# Shaping a minibinder for a phage helix-turn-helix protein

The target is a helix-turn-helix DNA-binding protein from Caudoviricetes, the tailed phages. The site is a patch of helices and loops, with exposed hydrophobic side chains bordered by polar and charged ones.

Target sequence: MKPSAVLTPEGLDSLITTQEAAALCGVSAATIRTWANRGYVDTQGVGRRLEPKGRDRQGRNLYLLLDVAKAENATRMRRARRV

Starting minibinder, 75 residues: MVDVRRMLREFKELASKIDSPREAARELAERYREENGLSEEEERNVYRILELAYAYPEEFSLDTAERFLRRLLNQ

All structures and binding effects described here are computed by a structure prediction model, and none is measured in a laboratory.

At the start, the binder's helix 3 lays L52 against target L65 and L66. The following loop brings F60 to target A69, and helix 4 sets F68 and L72 against target L24. Each mutant is built on the running best and compared with it, and only improvements are carried forward.

## Helices 3 and 4

R67A/F68Y is predicted to leave binding about the same, so the start remains the running best. Binder R67 forms a salt bridge with target E72 but also lies against the like-charged target R76, and alanine gives up both. The ring at 68 keeps target L24 and E72, trades A69 for C25 and adds a hydrogen bond to E72. Elsewhere, binder R48 loses its hydrogen bond to target S14, and binder L72 leaves target L24. Gains and losses may cancel.

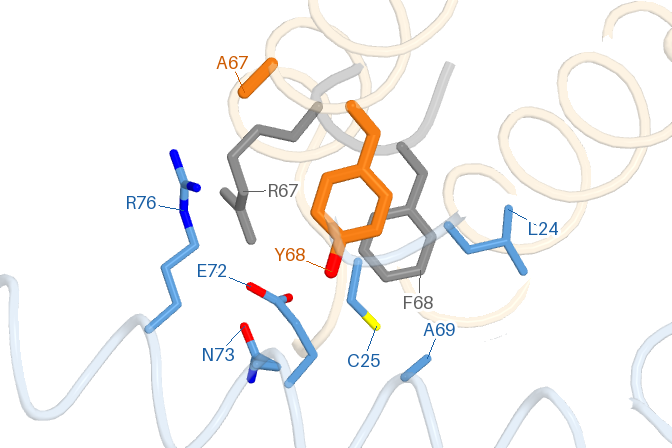
R67A/F68Y near target L24, C25, A69, E72 and R76, with old side chains in gray, new ones in orange and target residues in blue. Each close-up shows one of several predicted models, with close polar atoms joined by dashes; the text counts only contacts that most of the models share.

R48Q/E51I is predicted to weaken binding. Beforehand, binder R48 hydrogen-bonds to target S14 and rests on L65, while binder E51 lies against target G11. The mutant cannot be placed reliably on the target, so its contacts offer no explanation.

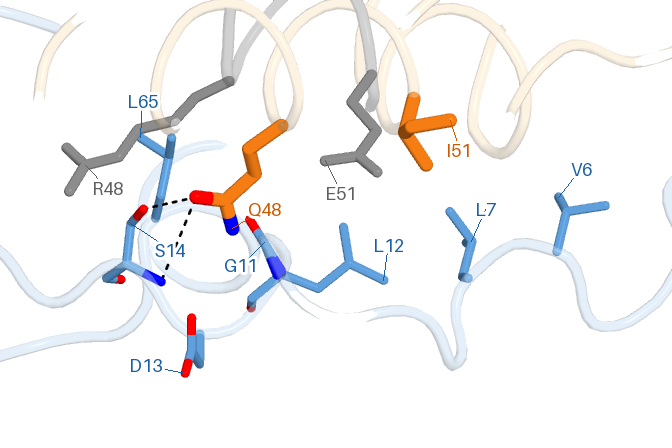
R48Q/E51I beside target G11, S14 and L65.

## Around the binder's contact face

With R22K, predicted binding is essentially unchanged. This helix 2 position keeps its positive charge, and neither side chain holds a lasting contact with the target.

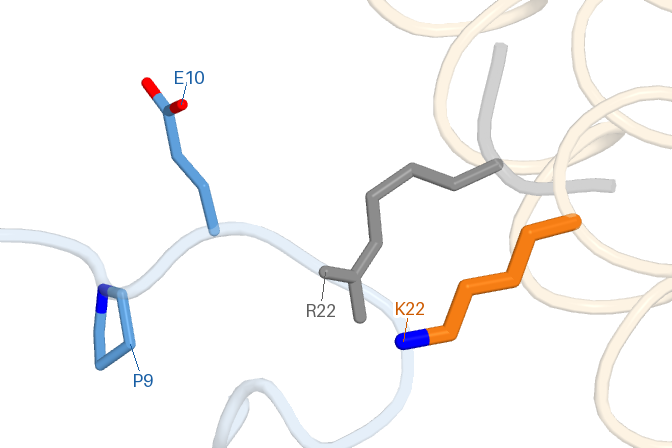
R22K with target P9 and E10.

K17R also makes no appreciable difference to predicted binding. It exchanges one basic residue for another on helix 1, away from the target.

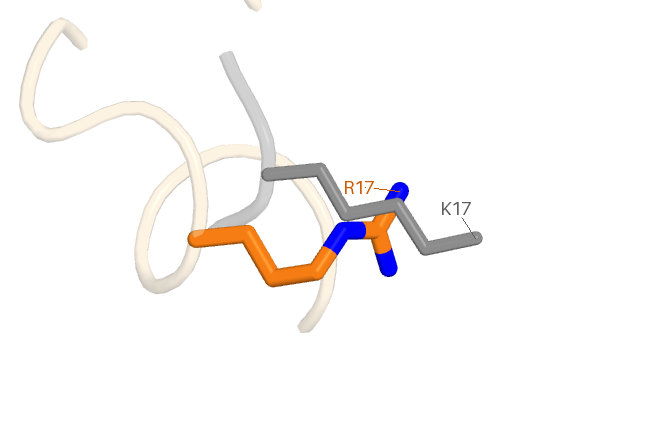
K17R, with no target residue near enough to draw.

I49V leaves predicted binding about level. Both side chains only graze target L24 from helix 3. Binder Y47 loses target E10 and binder R48 loses its hydrogen bond to target S14, which suggests that neither contact is essential here.

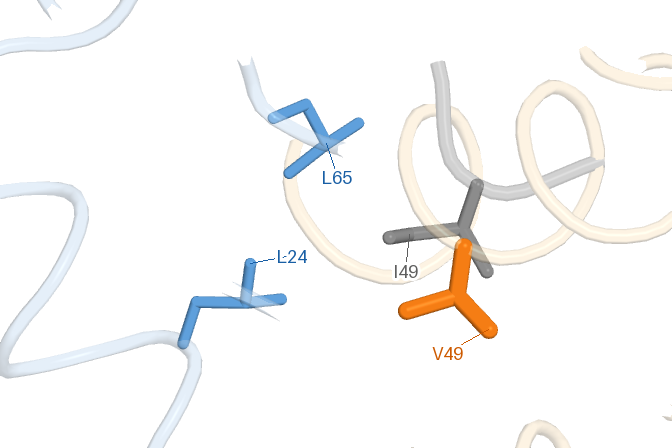
I49V near target L24 and L65.

Q75N is predicted to strengthen binding greatly and becomes the running best. Neither amide, at the binder's C-terminus, engages the target. Elsewhere, binder R22 gains a hydrogen bond to the backbone of target T8, binder R48 settles against target S14, and binder E41 approaches the like-charged target E20. Local contacts do not explain so large a gain.

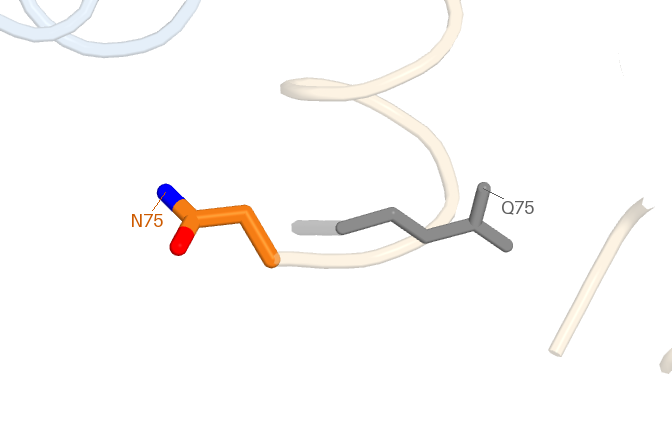
Q75N, with the old binder laid onto the new pose and no target residue near enough to draw.

## Helix 3 and the target's N-terminal region

A55G is predicted to weaken binding. The methyl group of binder A55 rests on target P9 in the running best, and glycine loses that contact. Glycine also favors helices less than alanine does, so both packing and helix stability may suffer.

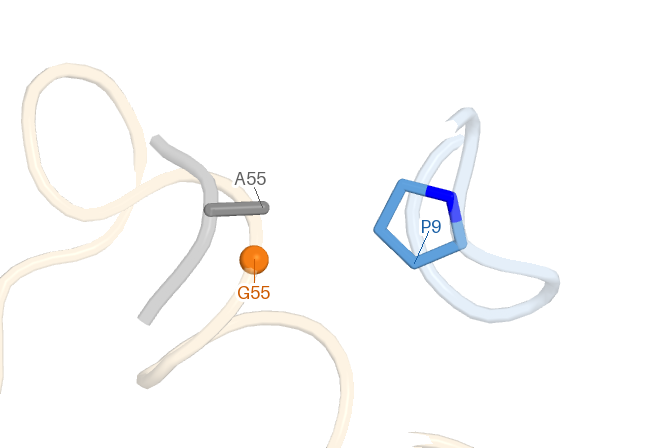
A55G beside target P9.

For R48I, the prediction is much weaker binding. Arginine lies along target S14 and hydrogen-bonds to it, whereas isoleucine only brushes target E10, G11, S14 and L65. Binder R22, Y47 and E51 also lose contacts with target T8, E10 and P9, respectively. In this background, the replacement seems to loosen a whole edge of the interface.

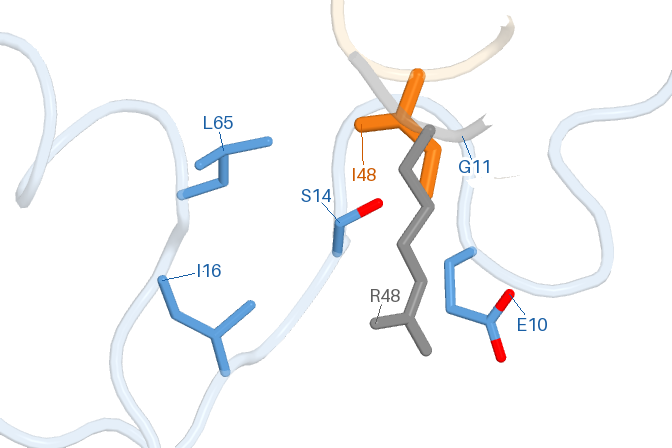
R48I among target E10, G11, S14 and L65.

R48Y/E51S is predicted to weaken binding sharply. Tyrosine meets target P3 and L7 in place of S14. Serine keeps neither the packing of binder E51 against target P9 nor its hydrogen bond to the backbone of target E10, although it removes a like-charge pairing with E10. The binder shifts, and its R22, Y47 and L52 lose contacts too. Either replacement could be responsible.

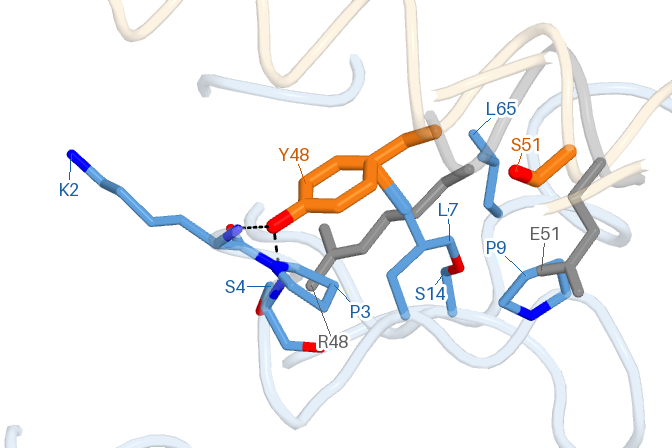
R48Y/E51S with target P3, L7, P9 and S14.

Weaker binding is predicted for A55N/F60P. Asparagine loses target P9, while proline in the binder's loop still reaches target L66 and A69, as phenylalanine does. The pose moves, bringing binder T64 onto target A69 and breaking the hydrogen bonds from binder R22 and E51 to the target's backbone. The loss at 55 echoes A55G, but proline may also reshape the loop.

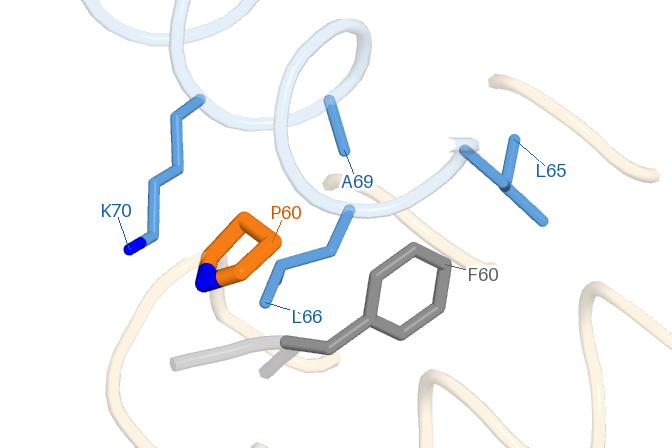
F60P beside target L65, L66, A69 and K70.

## Helix 3 opposite target S14 to E20

N45L is predicted to strengthen binding and joins Q75N in the running best. Asparagine hardly reaches target E20, whereas leucine lies against it, plausibly using the nonpolar stem of the glutamate. Leucine also favors a helix more than asparagine does. The gain comes although binder R22 and R48 lose their hydrogen bonds to target T8 and S14, and binder Y47 leaves target E10.

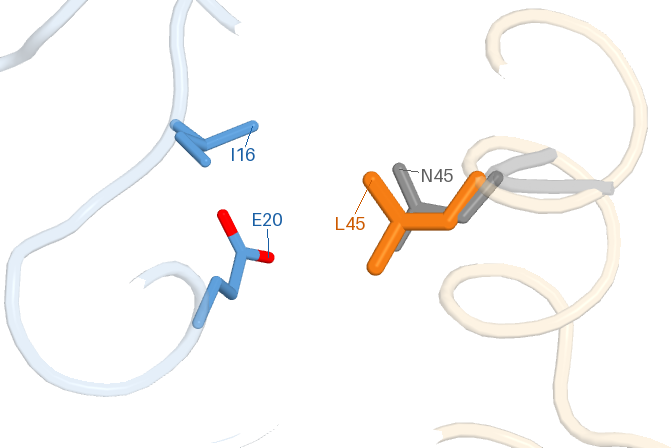
N45L near target I16 and E20.

R48I/A53R is predicted to strengthen binding further, and both replacements are carried forward. Binder R48 now lies against target D13 and S14, and isoleucine takes up target S14 and the hydrophobic L65. Position 53 has no lasting target contact before or after. In the binder's loop, Y56 gains target L66, F60 gains target L65, and E59 forms a salt bridge with target K70.

Recall that R48I alone is strongly unfavorable in the earlier background. The difference could come from binder L45, from R53 or from both, and no mutant separates them. A replacement has to be judged together with its neighbors.

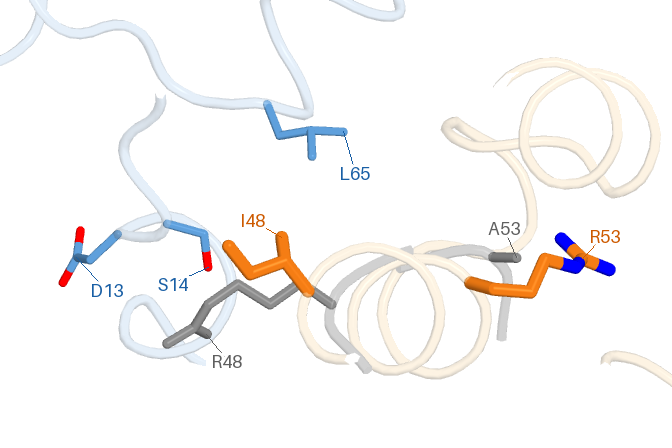
R48I/A53R with target D13, S14 and L65.

L45V brings a large predicted weakening of binding. Valine contacts target P3 instead of E20 as the binder changes position. Binder T64 gains target A69, but binder R44 loses its hydrogen bond to the backbone of target L15. Since both asparagine and valine fare worse than leucine, position 45 seems to need reach as well as nonpolar character.

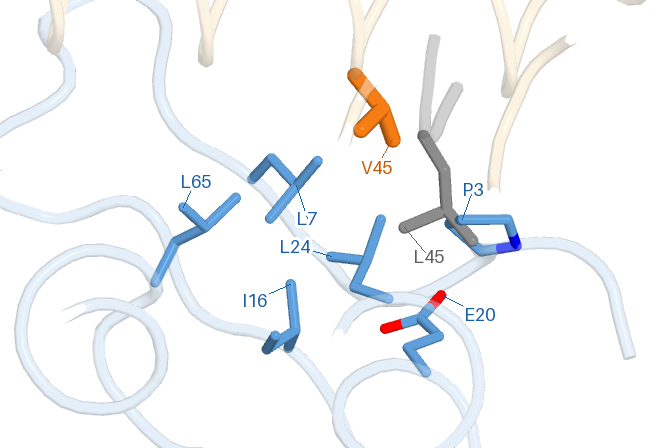
L45V among target P3, I16, E20 and L24.

R44Y is predicted to weaken binding greatly. Arginine hydrogen-bonds to the backbone of target L15 and forms a salt bridge with target E20. Tyrosine keeps the backbone bond and touches target P3, but has no charge to offer E20, a likely source of the loss. Farther along, binder L52 and F60 release target L66, and the bridge from binder E59 to target K70 breaks.

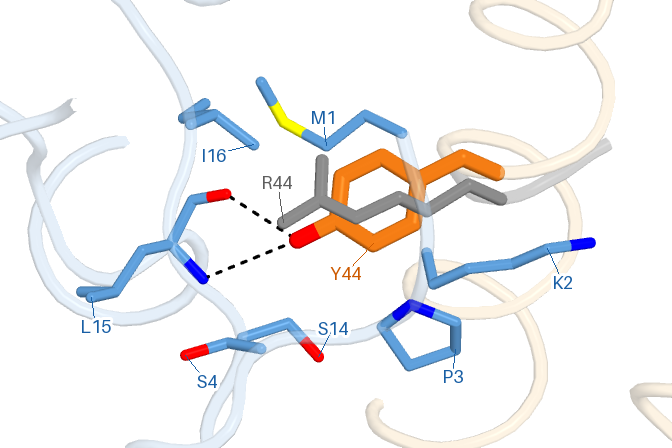
R44Y near target P3, S14, L15 and I16.

## The binder's loop and helix 4

F60Y is predicted to make binding much weaker. Phenylalanine covers target L65, L66 and A69. Tyrosine loses L66, while elsewhere binder L52 gains target P9. The added hydroxyl is probably costly to bury on this nonpolar patch.

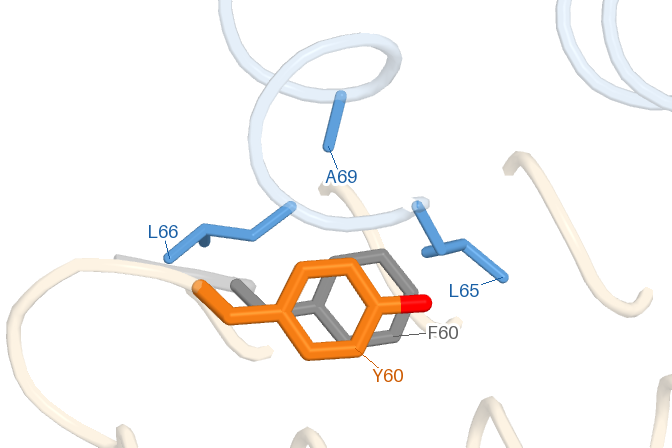
F60Y against target L65, L66 and A69.

With F68E, predicted binding weakens steeply. The phenylalanine on helix 4 sits among target L24, C25, L65, A69 and E72, and the mutant has no dependable pose. A reasonable inference is that glutamate removes the ring's broad packing and brings a negative charge close to target E72.

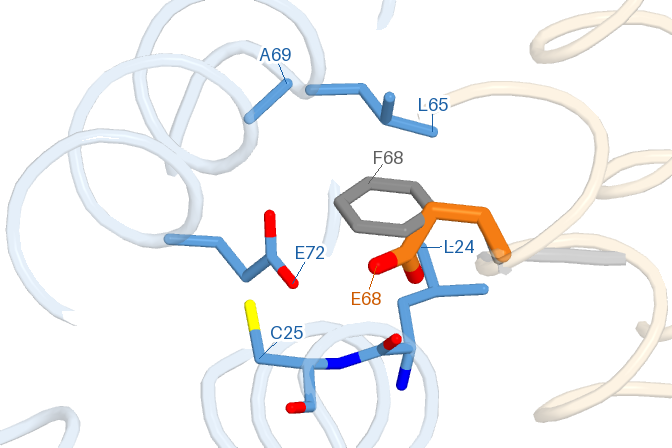
F68E laid onto the earlier design's pose, with target L24, C25, L65, A69 and E72.

L72D is predicted to weaken binding. The binder's leucine rests against target L24, which aspartate only skims. Binder L45 and R71 pick up contacts with target L24, apparently without making up the loss. A short, charged side chain is likely a poor partner for this leucine.

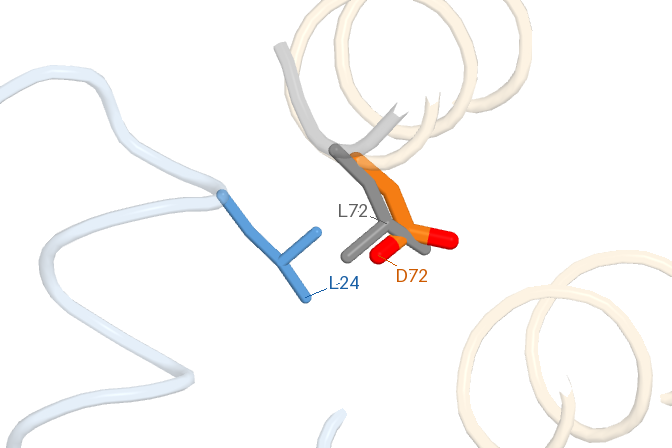
L72D beside target L24.

T64V/F68W is predicted to weaken binding severely. Binder T64 makes only glancing contact with target A69 and E72, while binder F68 fills the space between target L24 and A69. No reliable pose emerges for the mutant. Tryptophan may be too bulky where tyrosine is tolerated in an earlier design, but a contribution from T64V cannot be excluded.

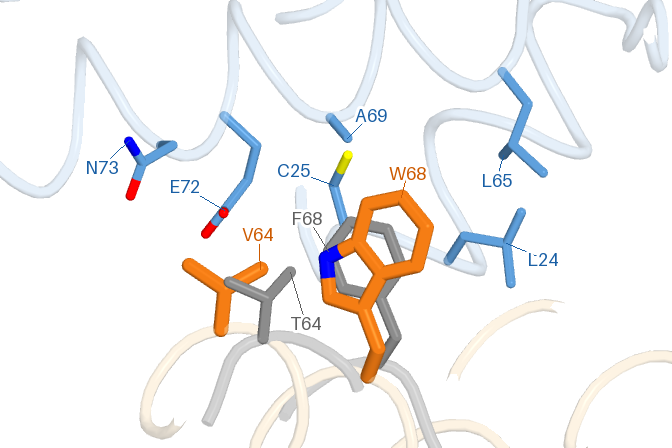
T64V/F68W with target L24, C25, L65, A69 and E72.

## The whole interface

The best design overall carries N45L/R48I/A53R/Q75N. It is predicted to bind far more strongly than the start, and its interface is modelled with confidence.

Final sequence: MVDVRRMLREFKELASKIDSPREAARELAERYREENGLSEEEERLVYIILELRYAYPEEFSLDTAERFLRRLLNN

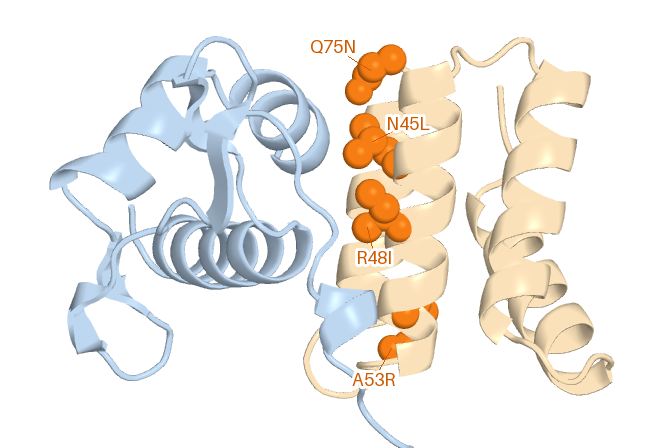
The final complex, with the target in pale blue, the binder in pale orange and side chains that differ from the start as orange spheres.

The predictions favor a nonpolar center over target L24, L65, L66 and A69. The binder supplies phenylalanines at 60 and 68 and leucine at 72, supported by L52 and Y56, which are not varied here. On helix 3, they favor arginine at 44, to pair with target E20 and the L15 backbone, and leucine at 45, to lie against target E20. Isoleucine at 48 is favored only in the company of binder L45 and R53, and asparagine at 75 is favored for reasons the contacts leave open.

Around the rim, binder R22 and E59 pair with target E10 and K70, and binder R67 and R71 pair with target E72, though no mutant isolates the value of these salt bridges. The predictions disfavor acidic residues at binder positions 68 and 72, tyrosine at 44 or 60, valine at 45, glycine at 55 and, less certainly, a ring as large as tryptophan at 68.